# A nanobody against a mycobacterial carrier domain

The starting design was a 113-residue nanobody that sat against a largely helical, acidic face of a carrier domain-containing protein from Mycobacteriaceae. Every structure and outcome described here is a prediction from a model, and none has been checked by experiment.

Target: MNPIVLKFVRRRVPDAEVADFDKAIWDLDLDSLDIAEMVEVLEQEFSVNADLEKVDDCTSPAQIKDYFRALIGTE

Starting design: QVQLQESGGGLVQPGGSLRLSCAASGTTVGTTFMGWYRQAPGKERELVASINSFGMTGYAESVEGRFTISRDNVKNTLYLQMNSLKPEDTAMYYCRDFRSKSWGQGTQVTVSS

Structure prediction before any mutation:
Amino acid sequence: MNPIVLKFVRRRVPDAEVADFDKAIWDLDLDSLDIAEMVEVLEQEFSVNADLEKVDDCTSPAQIKDYFRALIGTE
Amino acid sequence: QVQLQESGGGLVQPGGSLRLSCAASGTTVGTTFMGWYRQAPGKERELVASINSFGMTGYAESVEGRFTISRDNVKNTLYLQMNSLKPEDTAMYYCRDFRSKSWGQGTQVTVSS
Repeated sequence: MNPIVLKFVRRRVPDAEVADFDKAIWDLDLDSLDIAEMVEVLEQEFSVNADLEKVDDCTSPAQIKDYFRALIGTE
Repeated sequence: QVQLQESGGGLVQPGGSLRLSCAASGTTVGTTFMGWYRQAPGKERELVASINSFGMTGYAESVEGRFTISRDNVKNTLYLQMNSLKPEDTAMYYCRDFRSKSWGQGTQVTVSS
């Protein structure tokens, strides 16, 4: 899932790397449309349904990945 | 049951303005992640504006600076202010509640000289 998340982060921070996923969403200049579109792509790729209000509880791309990891059950 | 009713569409000239409304019931607009999509004939629906549960907004690049999403918690209504309208903005516009994944029936916006 890192390639998908990195694609959306790089729309705002072109030189971002996976290490930047621990930064706050607002520090990466991501907005709610970026998050909604990223979630839609992740839902389609992994065949899961996300609750966007639980995604709103996430403060970083890393936390969003952890939420999706739990939905997919890959731990 | 969430119900969404869009209104405010119409025919406008290029450069004109419209304000779309989405009256909601069964959900609380002020605390719900919501958005506006549009669909032109023969194209897929695209997300053009969103507002999350704590008020963070976002816009598609094609509309940024021209469109503004907002909400009125007293009226439980989501708005889309559309300024500097272009022919390429011609589409059916839908509001959506991302929690329930509900759609409205849409309101037509036509930008033509």

Residues are numbered sequentially along each chain, not by an antibody scheme.

The binder's CDR2 supplied much of the interface. Its S50, M56 and G58 hydrogen-bonded to target S32, while N52, S53 and F54 gathered around target D56. From CDR1, F33 lay against target S32, A36, L52 and D56, and framework residue L47 rested on target L33. In CDR3, F98 met target L52, R99 met target E53, and K101 formed a salt bridge with target E43. Each new design was made from the running best and compared with it.

## CDR2 and the surface around target S32

The first design combined G58->L with F98->I and scored far below the start. Binder G58 had bonded through its backbone to target S32, and binder F98 had covered target L52. The variant could not be placed reliably, so its contacts were unknown. Leucine may have crowded a close backbone approach, although the loss of the aromatic ring could also have mattered.

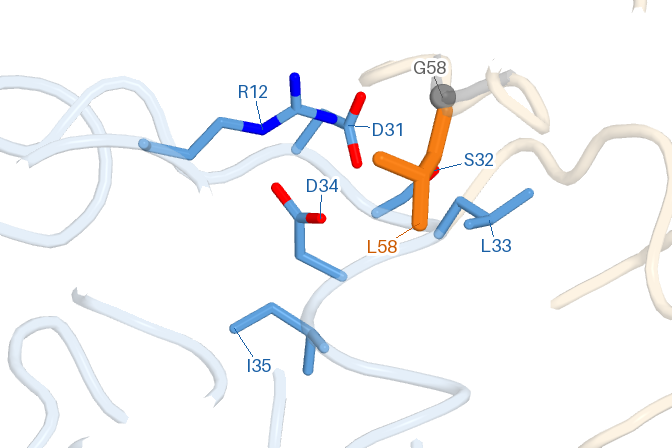
G58->L laid onto the earlier pose near target D31, S32 and L33, with the old side chain gray, the new one orange and target residues blue. Dashes in these pictures mark polar contacts in a single prediction; the discussion ignores those that don't recur across predictions.

With S50->G and R99->K, predicted binding was greatly reduced. Binder S50 had hydrogen-bonded to target S32 and the backbone of target L33, while binder R99 had leaned on target E53. No dependable pose emerged. Glycine has no hydroxyl to offer, which was one plausible cost, and the start remained the running best.

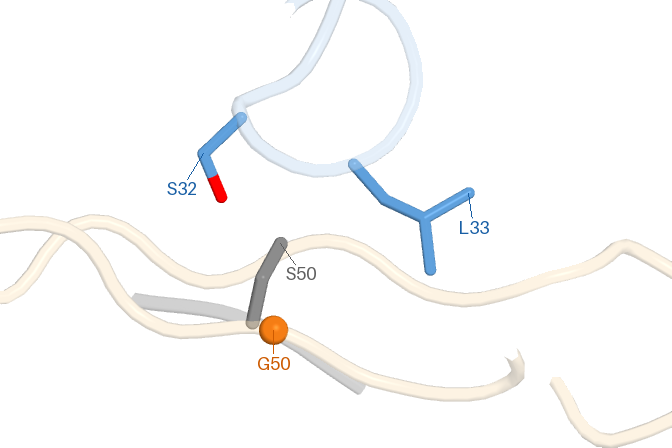
S50->G beside target S32 and L33.

A design carrying T32->S in CDR1 and T57->L and Y59->V in CDR2 outperformed the start in silico. All three positions were peripheral. Before and after, binder residue 32 grazed target E53, and binder residue 57 grazed target D31 and S32. Binder V59 stayed marginally in reach of target D31 and L33 but lost the tyrosine's faint contact with target R12. These contacts did not explain the gain. All three edits were carried forward.

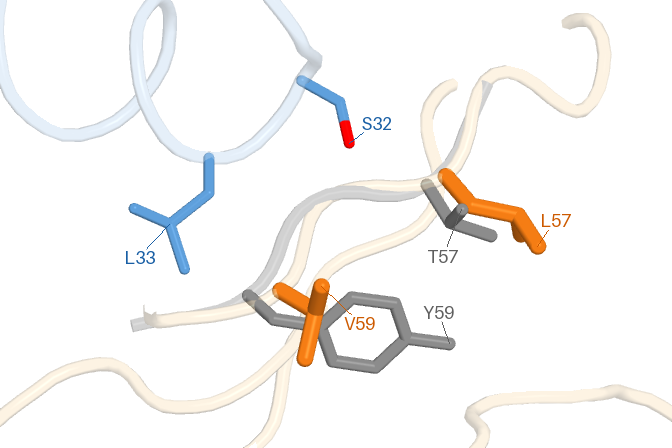
Y59->V and T57->L near target S32 and L33.

S50->G and R99->K were then made on this new running best, and the design scored far below it. Binder G50 kept its backbone bond to target S32 but lost the serine's other bonds to target S32 and L33. Binder R99 had by now formed salt bridges with target D51 and E53, whereas lysine reached only E53. Both edits thinned the polar network, and either could have been responsible.

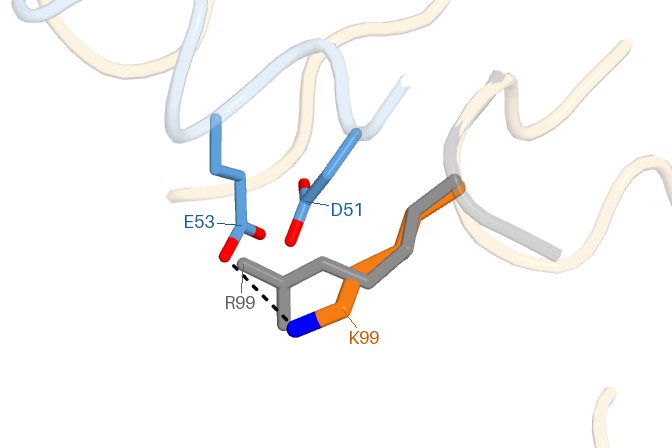
R99->K with target D51 and E53.

Pairing F54->Y with G58->V sharply reduced predicted binding. Binder F54 had rested against target D56, and the backbone of binder G58 had bonded to target S32. The variant's placement was uncertain. A branched side chain may have been too bulky at position 58, but its effect could not be separated from that of the tyrosine hydroxyl.

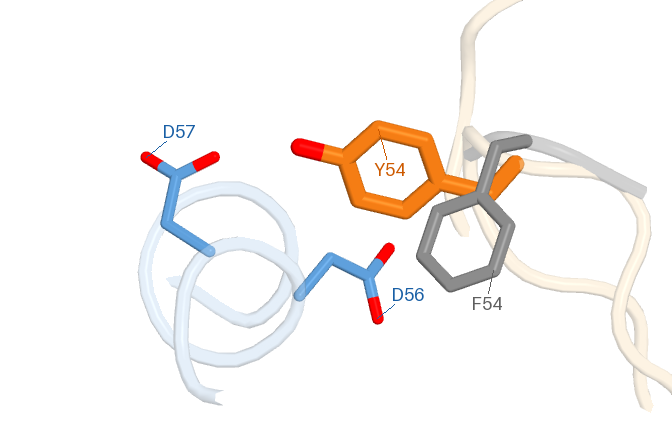
F54->Y laid onto the earlier pose, next to target D56 and D57.

## From target S32 across to L52 and D56

The design with S50->N and R99->Q scored above the running best. Binder N50 hydrogen-bonded to target S32 and to the backbones of target S32 and L33. Binder Q99 gave up the arginine's salt bridges, instead bonding to the backbones of target A50 and L52 and lying against L52.

Elsewhere, the backbones of binder L57 and V59 gained bonds to target S32 and D31, respectively. Binder F33 lost its contact with target S32, binder G58 its bond to that serine, and binder K101 a bond to target N49. Amides pair well with exposed backbone, which may have offset these losses. Both edits were carried forward.

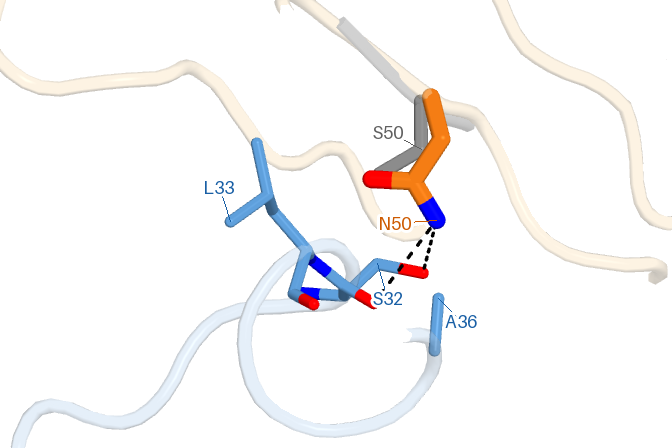
S50->N among target S32, L33 and A36.

F33->L together with S53->R underperformed in silico by a wide margin. The leucine kept the ring's contact with target L52 but not those with target A36 and D56. The arginine replaced the serine's hydrogen bonds to target D56 with salt bridges to target D56 and D57 and a bond to the backbone of target E53. Although binder L47 gained contact with target E37, binder N52 lost its bond to target D56, and binder M56 no longer nestled against target D31 and S32. The new charge pairs apparently could not repay the disturbed fit.

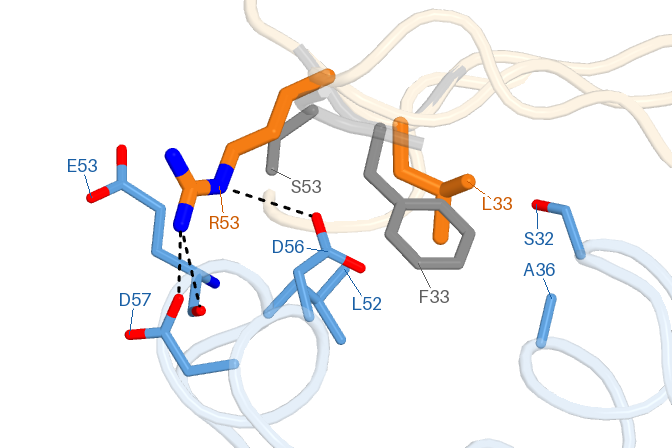
F33->L and S53->R facing target A36, L52, E53, D56 and D57.

Next came N50->Q with F98->Y, which scored far below the running best. Binder N50 had bonded to target S32 and L33, and binder F98 had by this stage settled against target A36. No trustworthy pose was found. Glutamine may have been too long for its site, or the tyrosine hydroxyl unwelcome beside a nonpolar alanine.

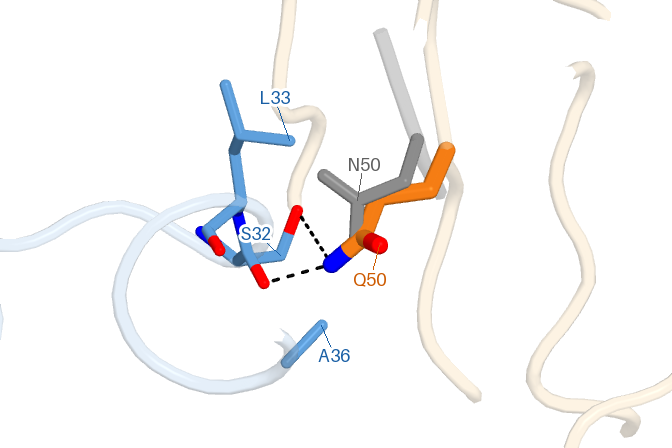
N50->Q beside target S32, L33 and A36.

When N52->K was combined with F54->Y, predicted binding was greatly reduced. Both original binder residues had contacted target D56, the asparagine through a hydrogen bond. Lysine complements aspartate in charge, but its long chain may not reproduce the geometry of a short amide. Without a reliable pose, this remained conjecture.

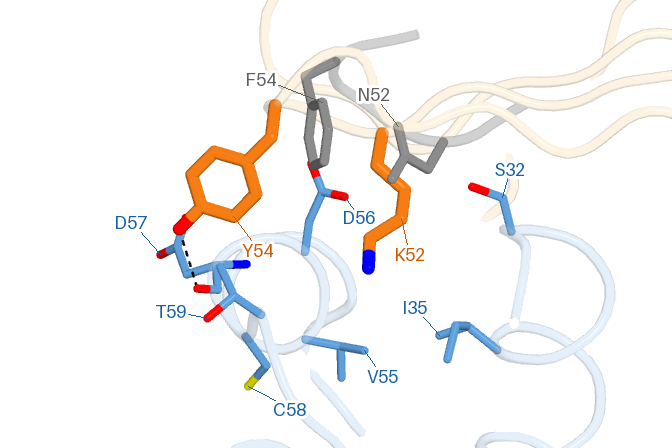
N52->K and F54->Y near target S32, D56 and D57.

N52->K with F98->W also scored far below the running best. The edits removed the amide that bonded to target D56 and enlarged the ring that met target A36, and the resulting complex was poorly defined. The lysine was common to this design and the previous one, making it a suspect, but it was never tested alone.

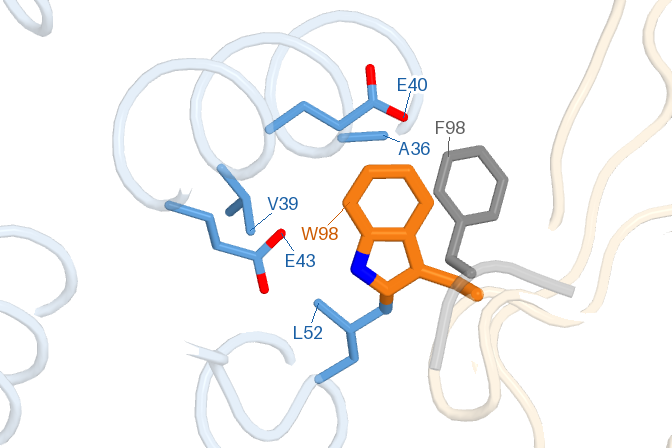
F98->W with target A36, V39, E40, E43 and L52.

With N50->S and F54->K, predicted binding was improved. The restored binder S50 bonded to target S32 and the backbone of target L33, and binder F33 and G58 regained their contacts with target S32. Binder K54 still lay against target D56, as phenylalanine had, but also reached target D57 and formed a salt bridge with it. A flexible cation plausibly suited this acidic pair, though the return to serine may have contributed. This design became the running best.

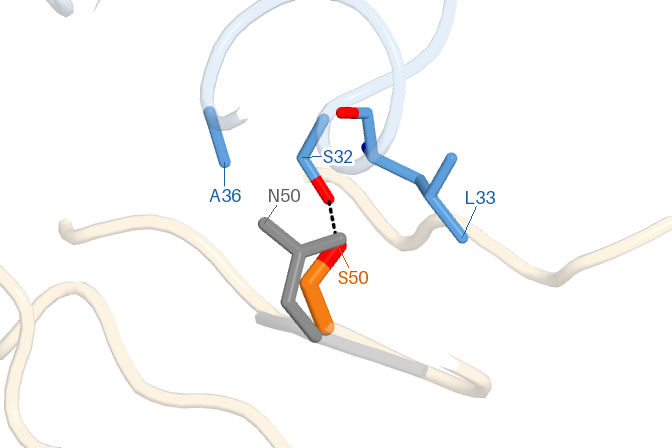
N50->S next to target S32, L33 and A36.

## The CDR1 ring and its surroundings

The three edits F33->L, I51->V and Q99->R gave a design that underperformed heavily in silico. Leucine retained contact with target A36 and L52 but lost target S32 and D56. Binder residue 51 only skimmed target S32 in either form. Arginine forfeited the glutamine's bonds to the backbones of target A50 and L52 and made just glancing contact with target L52 and E53. Binder N52 gained contact with target S32, but the losses at binder positions 33 and 99 probably outweighed it.

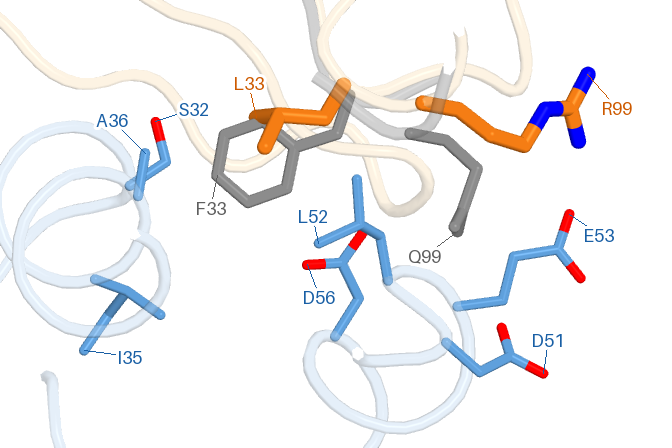
F33->L and Q99->R with target S32, A36, L52, E53 and D56.

A design bearing F33->Y and S50->E scored far below the running best. Binder F33 had spanned the surface from target S32 to D56, with binder S50 bonded alongside at target S32 and L33. The variant had no well-defined placement. A hydroxyl on the ring may have been hard to accommodate, and glutamate brought both length and negative charge toward an already acidic target.

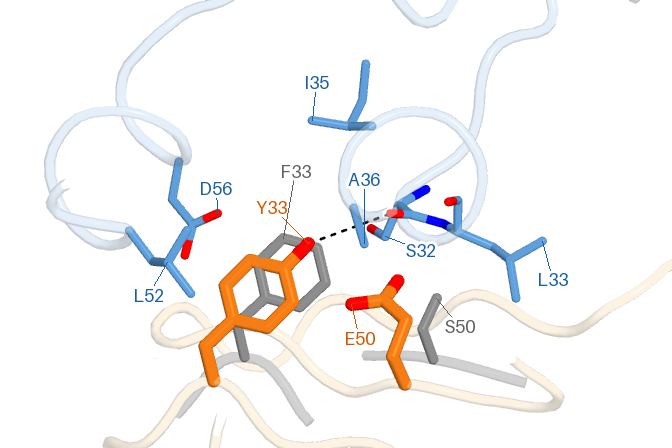
F33->Y and S50->E near target S32, L33, A36, L52 and D56.

## The CDR2 backbone and the CDR3 flank

Predicted binding was much reduced by G58->I with Q99->T. Binder G58 had bonded to target S32, and binder Q99 to the backbones of target A50 and L52. The new contacts could not be established. Isoleucine may have obstructed the approach of CDR2, while threonine was perhaps too short to replace the glutamine's bonds.

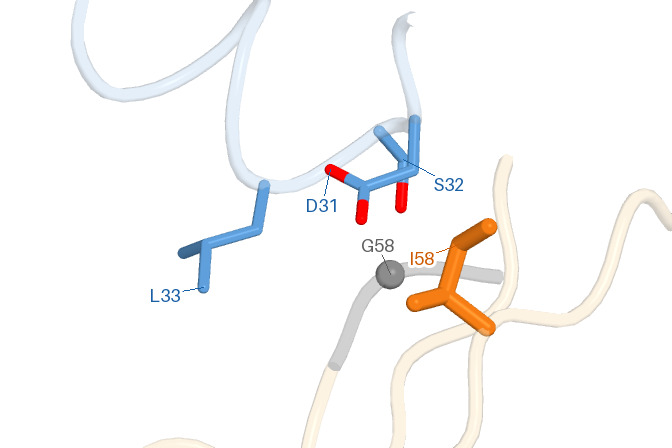
G58->I beside target D31, S32 and L33.

The combination of S53->P, F98->S and K101->F fell far below the running best in silico. In that order, the original residues had provided hydrogen bonds to target D56, nonpolar contact with target A36 and a salt bridge to target E43. No credible pose was obtained, but each edit removed chemistry that may have mattered: proline lacks both the hydroxyl and the backbone NH, serine the ring, and phenylalanine the charge.

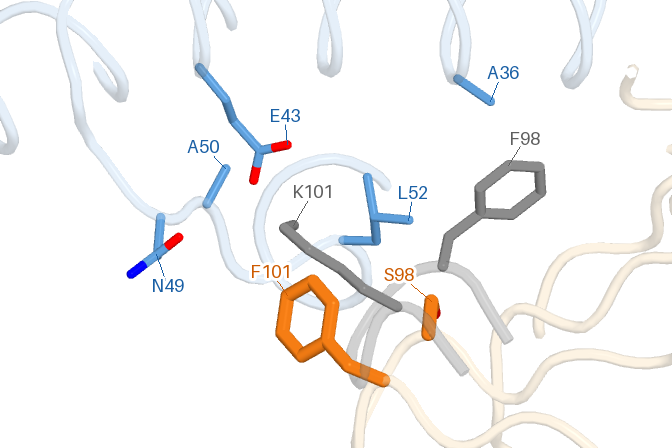
F98->S and K101->F with target A36, E43, N49 and L52.

L57->F and G58->Q together greatly reduced predicted binding. Both binder positions had held target S32 through their backbones, and the variant could not be positioned with confidence. Polar glutamine fared like the nonpolar replacements for G58, which suggested a problem of space, although the added phenylalanine may also have interfered.

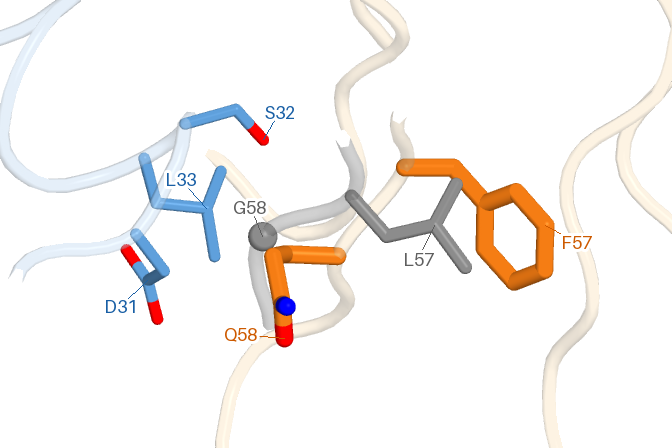
G58->Q and L57->F near target D31, S32 and L33.

With S53->N and Q99->E, the design scored far below the running best. Binder N53 preserved hydrogen bonding to target D56 and pressed against it, and binder N52 gained contact with target S32. Binder E99 kept its contacts with target L52, but lost the bond to target A50 and placed a negative charge near target D51. Repulsion was a likely explanation, though the asparagine could not be excluded.

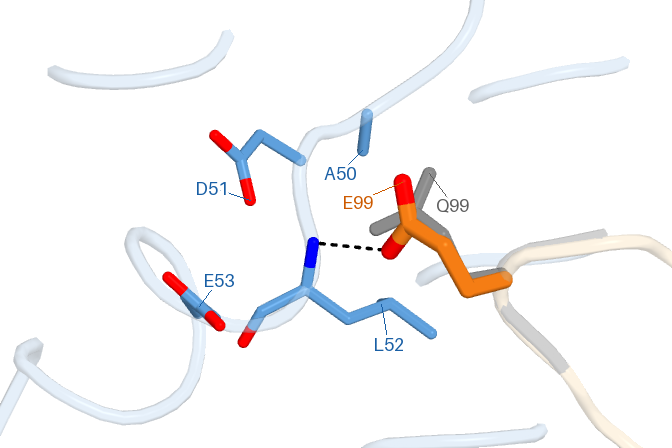
Q99->E among target A50, D51, L52 and E53.

## What the target wants from a binder

The overall best design carried T32->S, F54->K, T57->L, Y59->V and R99->Q, with position 50 back at its original serine. It scored far above the start, and its interface was predicted with confidence.

Final design: QVQLQESGGGLVQPGGSLRLSCAASGTTVGTSFMGWYRQAPGKERELVASINSKGMLGVAESVEGRFTISRDNVKNTLYLQMNSLKPEDTAMYYCRDFQSKSWGQGTQVTVSS

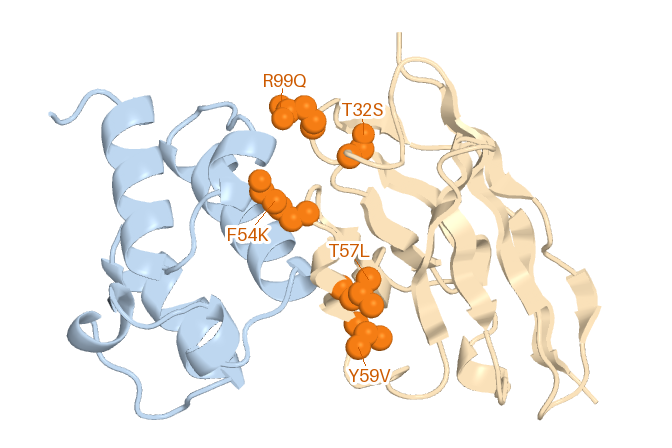
The whole final complex, with the target pale blue, the binder pale orange and side chains that differ from the start as orange spheres.

Because edits always came in groups, preferences at single positions are inferences. The predictions favor a close CDR2 fit around target D31, S32 and L33, made by the backbone of binder residues 56 to 59 and a small polar side chain, serine or asparagine, at binder position 50. They favor glycine at binder position 58, since every design that replaced it lost a reliable pose.

At target D56 and D57, the favored binder has short hydrogen-bonding residues, N52 and S53, flanked by a lysine at 54. It keeps phenylalanines at 33 and 98 over the nonpolar patch of target A36 and L52, and L47 against target L33. Its CDR3 offers a neutral glutamine at 99 to the backbones of target A50 and L52, and K101 to target E43.

The predictions argue against bulk at binder position 58, glycine or long side chains at 50, replacement of either phenylalanine, and acidic residues at 50 or 99. Nor do they favor positive charge everywhere on this acidic face: designs with lysine at binder position 52 or arginine at 53 scored poorly. Added charge appeared useful where it left the existing hydrogen bonds intact.